Engineer: The target is a bacterial zinc ribbon domain-containing protein: MGMSYEAICNDCGAKFTANEGGGFVFHLLHCDRCGAERAISFKEIGEPHLRYIKGLGVPYSGMTAEHDRHIQETYPGDPMDRDEYEAAVEQLCGQCECGGAYRFNAPPRCPECRSANLRKDPAARRICYD

The starting binder is: KLNFGDVSLEFDPDGDDWIVTVRYKDKVRTFRIKENERIGYRDDDFVVFMVVRDGDLYIHFFDLNN

Backbone model:
Amino acid sequence: MGMSYEAICNDCGAKFTANEGGGFVFHLLHCDRCGAERAISFKEIGEPHLRYIKGLGVPYSGMTAEHDRHIQETYPGDPMDRDEYEAAVEQLCGQCECGGAYRFNAPPRCPECRSANLRKDPAARRICYD
Amino acid sequence: KLNFGDVSLEFDPDGDDWIVTVRYKDKVRTFRIKENERIGYRDDDFVVFMVVRDGDLYIHFFDLNN
Repeated sequence: MGMSYEAICNDCGAKFTANEGGGFVFHLLHCDRCGAERAISFKEIGEPHLRYIKGLGVPYSGMTAEHDRHIQETYPGDPMDRDEYEAAVEQLCGQCECGGAYRFNAPPRCPECRSANLRKDPAARRICYD
Repeated sequence: KLNFGDVSLEFDPDGDDWIVTVRYKDKVRTFRIKENERIGYRDDDFVVFMVVRDGDLYIHFFDLNN
């Protein structure tokens, strides 16, 4: 489950919309330099995603359990562990226009000063997505 | 603004309501969702549910071709 919220940069005061977390059909990564967002769908990832699900040994989620079990039982490819999978996804995302790399563990960053020192605007309402 | 593949959702708070504009191919649809309201929109390729609870907007998006 992901969240979209209004962020305030503690270093420069800029306000902007930040997104964190992916959904049931995509991952969301951030550039480790500028914080630019890269959403990558499981469809776009392709076979590495099938290999990752196979390697889990349990369902990814309750909502995907039947689909995941089918993959685990029938997909002939070799499984991928989480670290291998995340590296493959990061490589598929390519290089950010700013020269940084998209990472699963990179935070959102202020678009004005690139600071990761952010707070949520308590007066603003949020959007939750999956 | 969020993109779920080729589907674009834009969000504007309006008082206690949320205004959501869904863009897909040449279609544009706009919805007003009130507190405690649930609105669903179905296209041939996706379904989206929009719910407002305690002022926050919840989006549930389903790709019908996967």

Analyst: None of these binders has been made or tested, so all structures and binding effects are predictions.

Engineer: Would you expect P13E to destabilise the complex?

Analyst: No, it likely stabilises it. The binder's Pro13 only grazes target Arg125, whereas Glu13 lies against it and forms a salt bridge. That charge pairing probably outweighs the loss of binder Gly15's backbone hydrogen bond to the same arginine. P13E enters the working design.

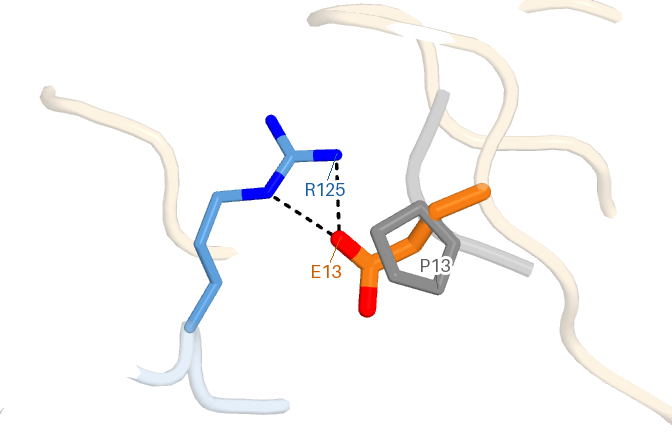
P13E beside target Arg125, with the old side chain gray, the new one orange and target residues blue. The close-ups each come from a single predicted structure, whose polar contacts are dashed; the text follows the consensus of the predictions, so the two can differ.

Engineer: If we swap in H60S, does the binder hold on any differently?

Analyst: Not really; the prediction is about the same. The binder's His60 rests against target Asp130 and hydrogen-bonds to it, while the shorter serine hardly reaches. Binder Ile59 gains contact with target Ile127, which may compensate. His60 stays.

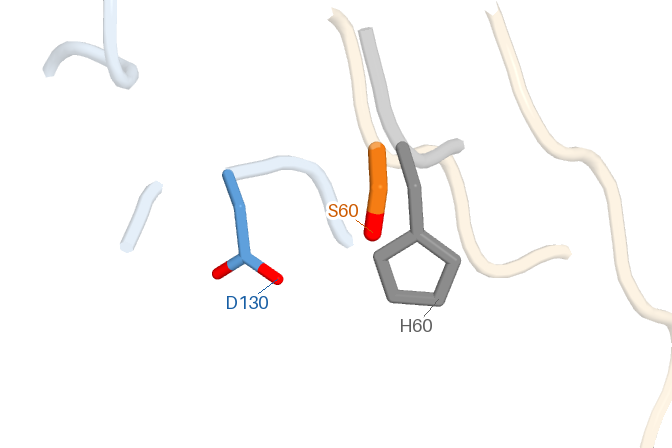
H60S with target Asp130.

Engineer: Does Y58W bring stronger binding?

Analyst: No, predicted binding matches the working design. The larger ring keeps the binder's contact with target Cys128 and also reaches target Met1, apparently to little benefit. Tyr58 stays.

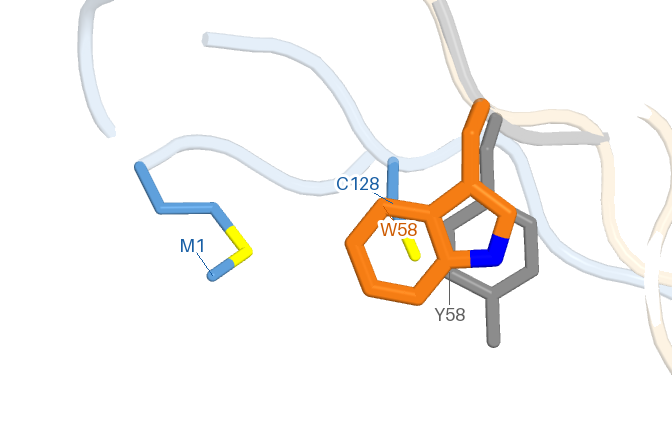
Y58W with target Met1 and Cys128.

Engineer: Is F4W+D56W predicted to be the better binder?

Analyst: No, worse, so it is dropped. The binder's Phe4 touches target Val25, Phe26 and Tyr129, but tryptophan keeps only Phe26. Binder Trp56 spreads over target Met3 and residues 126 to 128, yet gives up aspartate's salt bridge and hydrogen bond with Arg126. Either mutation could be responsible.

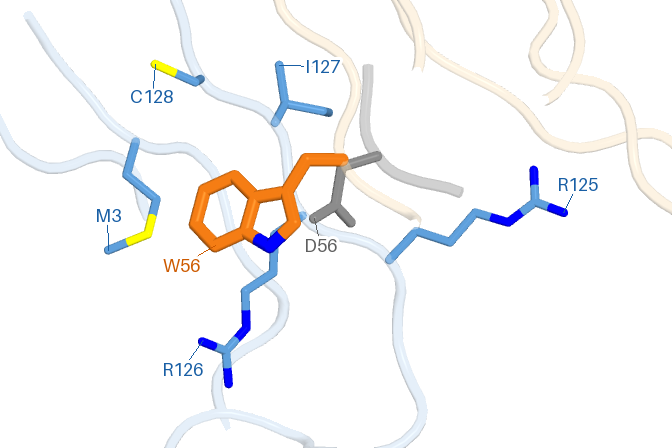
D56W with target Met3, Arg125, Arg126, Ile127 and Cys128.

Engineer: Would N3L+D17Q destabilise the complex?

Analyst: Yes, likely, so both are left out. Binder position 3 still just brushes target Phe26, and position 17 keeps its backbone hydrogen bond to target Arg125. The contacts don't explain the decline, though removing a negative charge near that arginine might contribute.

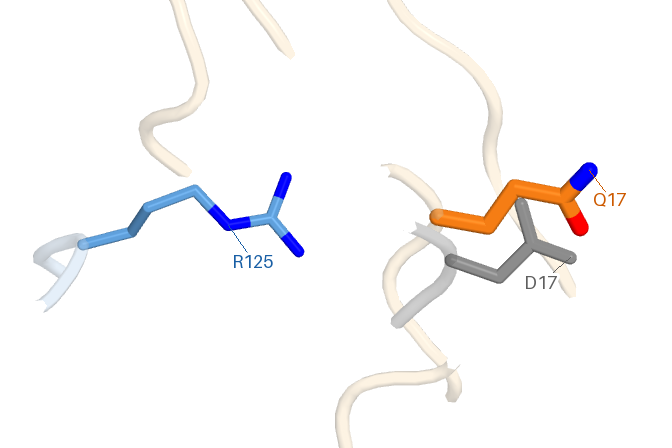
D17Q with target Arg125.

Engineer: With F11L+G55Y, does the binder's hold change?

Analyst: Yes, it is predicted to weaken greatly, with no reliable bound arrangement. In the working design, Phe11 sits against target Ile127, and the backbone of loop residue Gly55 hydrogen-bonds to target Arg125. Leucine may fill the space less well, or tyrosine may strain a turn that suits glycine. Neither is kept.

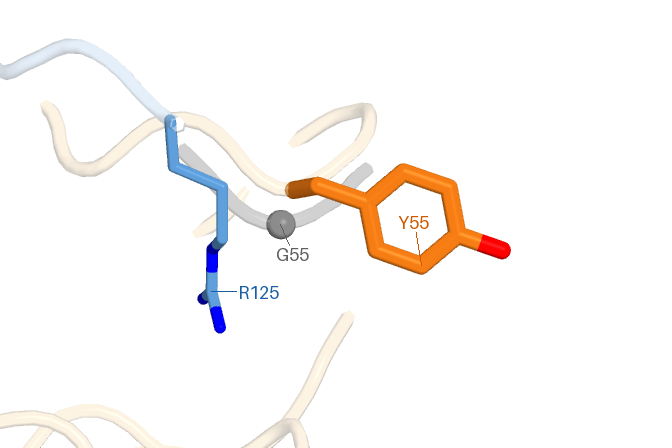
G55Y with target Arg125.

Engineer: Does V22I+G40V+Y58H strengthen binding?

Analyst: Yes, stronger binding is predicted, and all three join the working design. Binder His58 touches target Cys128 as tyrosine did, and positions 22 and 40 have no consistent target contact before or after. Isoleucine and valine suit beta strands and might steady the binder's fold, but no single mutation can be credited.

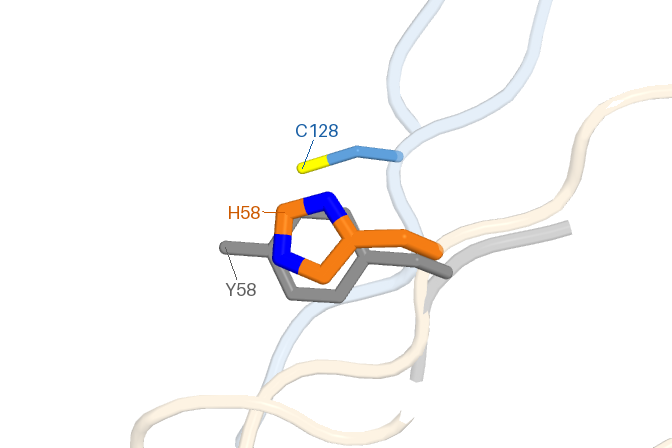
Y58H with target Cys128.

Engineer: Is I59S predicted to improve the binder?

Analyst: No, it comes out far worse, without a dependable placement on the target. The binder's Ile59 pairs its backbone with target Cys128 and Asp130 and lays its side chain against Tyr129. Serine could make the same backbone bonds, so the missing hydrophobic bulk and lower strand preference are the likely causes. Ile59 stays.

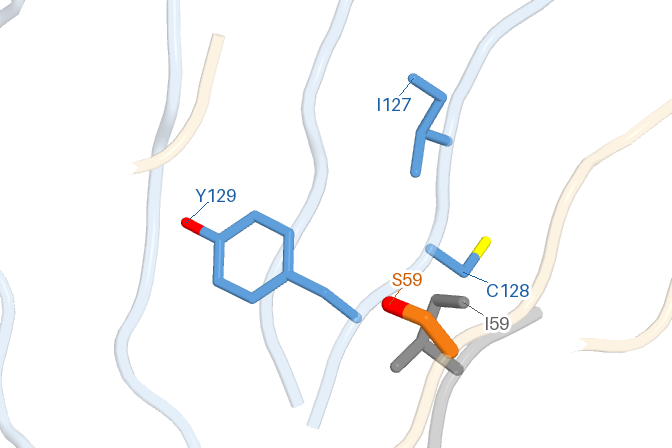
I59S with target Ile127, Cys128 and Tyr129.

Engineer: Would you expect F11M+E13R+D16E to destabilise the complex?

Analyst: Yes, severely; no convincing complex is predicted, and all three are discarded. They alter the binder's Phe11 against target Ile127, Glu13 in the salt bridge with target Arg125, and Asp16, whose backbone bonds to that arginine. Charge reversal at 13 is a plausible culprit, but it isn't isolated.

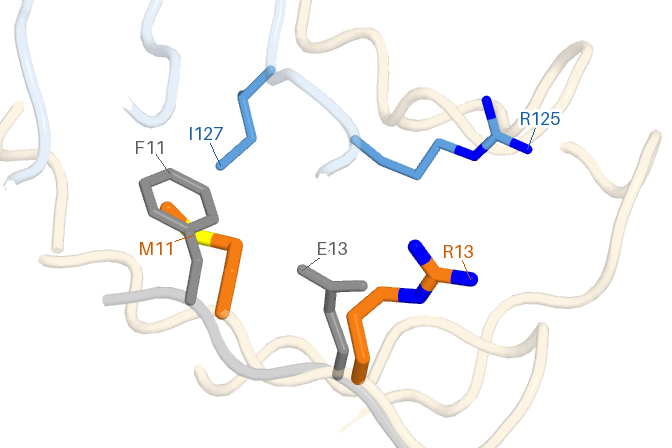
E13R and F11M with target Arg125 and Ile127.

Engineer: If we swap in K1E+L57P, does the binder hold on differently?

Analyst: Yes, it is predicted to lose hold badly, leaving its position uncertain. Binder Lys1 only skims target Asn19, but Leu57 pairs its backbone with target Arg126 and Cys128 and contacts Ile127. Proline lacks the amide hydrogen that strand pairing needs, making it the likelier cause. The pair is rejected.

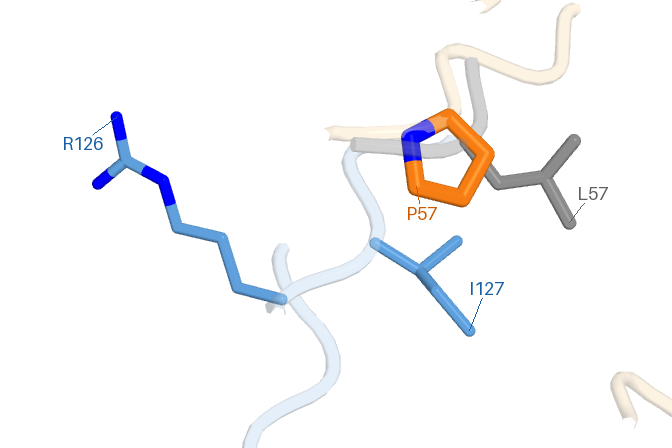
L57P with target Arg126 and Ile127.

Engineer: Does E13D bring stronger binding?

Analyst: No, predicted binding weakens. Aspartate keeps the salt bridge to target Arg125, but binder Asp17 and Gly55 lose their backbone hydrogen bonds to it. The shorter side chain may draw the arginine away from those partners. Glu13 stays.

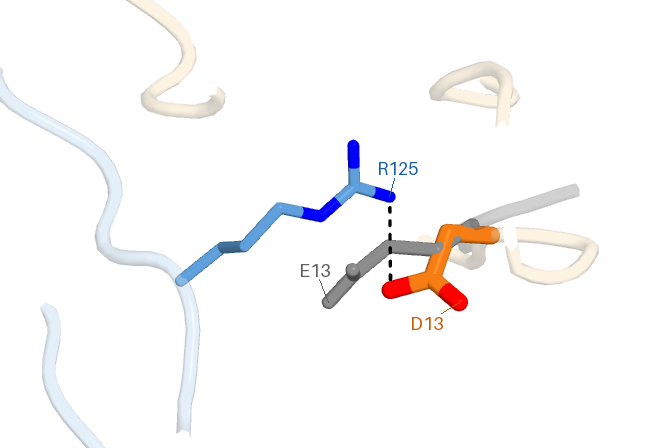
E13D with target Arg125.

Engineer: Is L2A+F61Y the better binder in the predictions?

Analyst: No, far worse, and no bound arrangement can be trusted. The binder's Leu2 nestles against target Asn19 and Tyr129, and Phe61 against target Val25. Alanine removes much of a nonpolar contact, while tyrosine adds a hydroxyl near a hydrophobic patch. Either might hurt, and neither is kept.

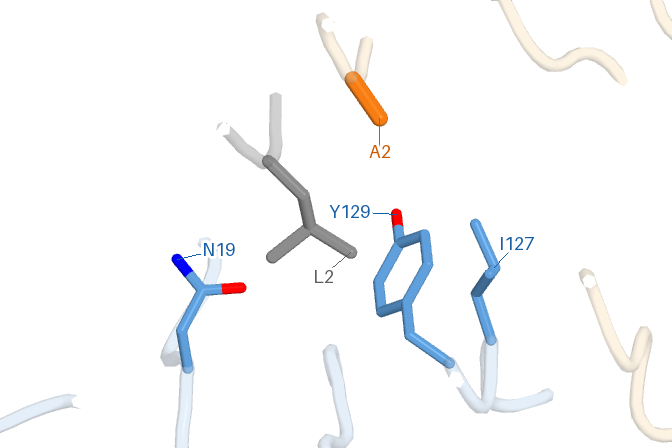
L2A with target Asn19, Ile127 and Tyr129.

Engineer: Would N3Q+E13R+I59L destabilise the complex?

Analyst: Yes, likely by a lot, so the set is dropped. Binder Gln3 remains peripheral, and Leu59 preserves the strand pairing while touching target Ile127 and Tyr129. Binder Arg13, however, puts a positive charge beside target Arg125, which also loses its bonds to the backbones of binder Asp16 and Asp17. Binder Phe4 slips off target Val25 too. Repulsion fits the other results at 13, though it remains an inference.

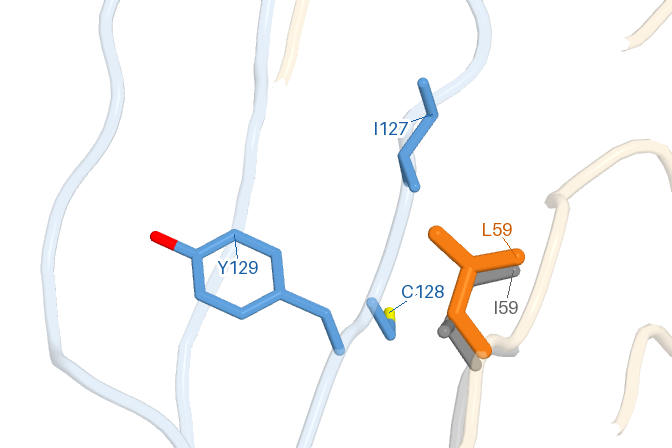
I59L with target Ile127, Cys128 and Tyr129.

Engineer: With K34P+N66I, does the binder hold on any differently?

Analyst: Yes, it is predicted to hold far better, and both enter the working design. Binder loop position 34 has no regular target contact either way, though proline may stiffen the loop. Ile66 meets target His67 as asparagine did, with a more hydrophobic surface.

Elsewhere, binder Phe4 gains target Ala39 and Ser41, and Gly5's backbone bonds to target Glu44. The binder's hydrogen bonds from Asp17 to target Arg125 and from His60 to target Asp130 go, as does Phe62's contact with target Phe24. The binder seems to settle differently, but the credit can't be divided.

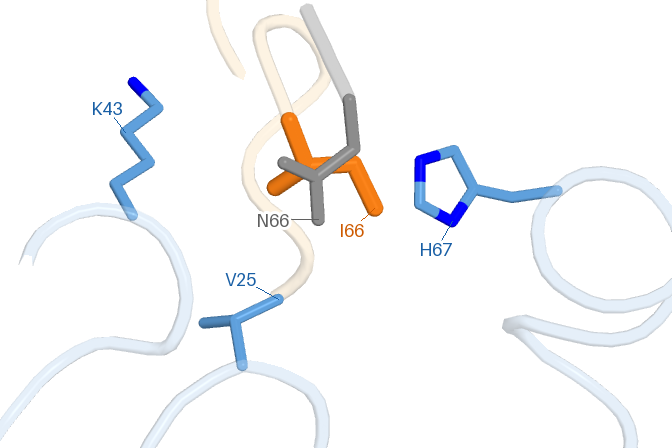
N66I with target Val25, Lys43 and His67.

Engineer: Does H60S+F61V give stronger binding?

Analyst: No, predicted binding is much weaker, so both are left out. Binder Ser60 still touches target Phe24 and hydrogen-bonds to target Asp130. Val61, though, loses phenylalanine's close contact with target Val25 and its backbone pairing with Asp130. The recent contacts of binder Phe4 and Gly5 also vanish. H60S alone made little difference in an earlier design, which points toward F61V.

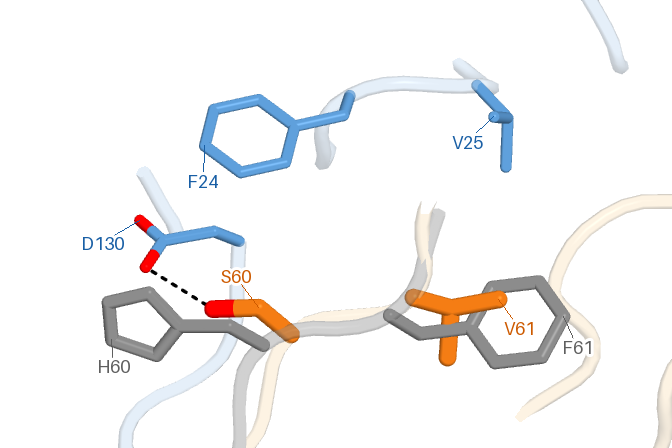
F61V and H60S with target Phe24, Val25 and Asp130.

Engineer: Is L2Y+D56Y predicted to be the better binder?

Analyst: No, far worse, with no credible placement, and it is set aside. Tyrosine may crowd the space binder Leu2 fills by target Asn19 and Tyr129, and at 56 it cannot reproduce the salt bridge to target Arg126. Their separate effects are unknown.

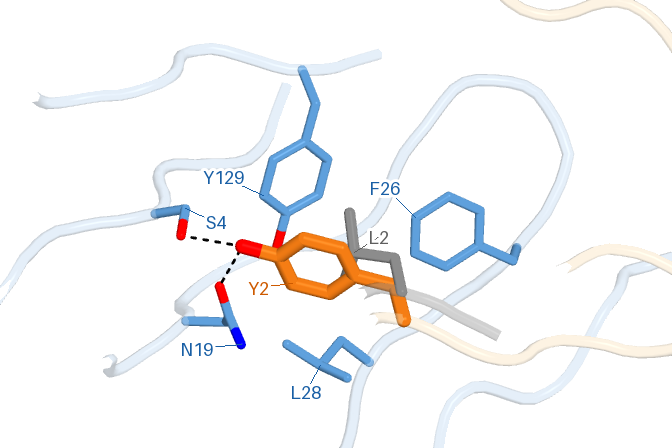
L2Y with target Ser4, Asn19, Phe26, Leu28 and Tyr129.

Engineer: Which design is best overall?

Analyst: The one carrying P13E+V22I+K34P+G40V+Y58H+N66I, predicted to bind far better than the start: KLNFGDVSLEFDEDGDDWIVTIRYKDKVRTFRIPENERIVYRDDDFVVFMVVRDGDLHIHFFDLNI

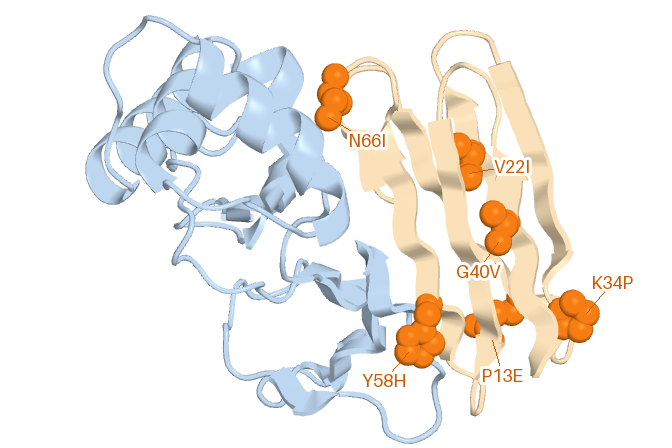
The final complex, with the target pale blue, the binder pale orange and side chains that differ from the start as orange spheres.

Engineer: What does this target want from a binder?

Analyst: The predictions favor a strand that pairs with target Arg126 to Asp130 through binder positions 57, 59 and 61, each carrying a large hydrophobic side chain. Around it, binder Phe11 and Trp18 cover target Ile127, Leu2 meets Tyr129, and Phe4 sits by Val25 and Phe26.

They also favor acidic partners for the target's positive charges: Glu13 for Arg125, where the longer acid does better, Asp56 for Arg126, and, in the final model, Asp63 for Lys43. Binder positions 58 and 60 appear more tolerant.

Avoid serine at 59 and, on evidence from combined mutations, proline in the pairing strand, arginine at 13, aromatics at 55 or 56, and resizing the side chains at 2, 4, 11 or 61.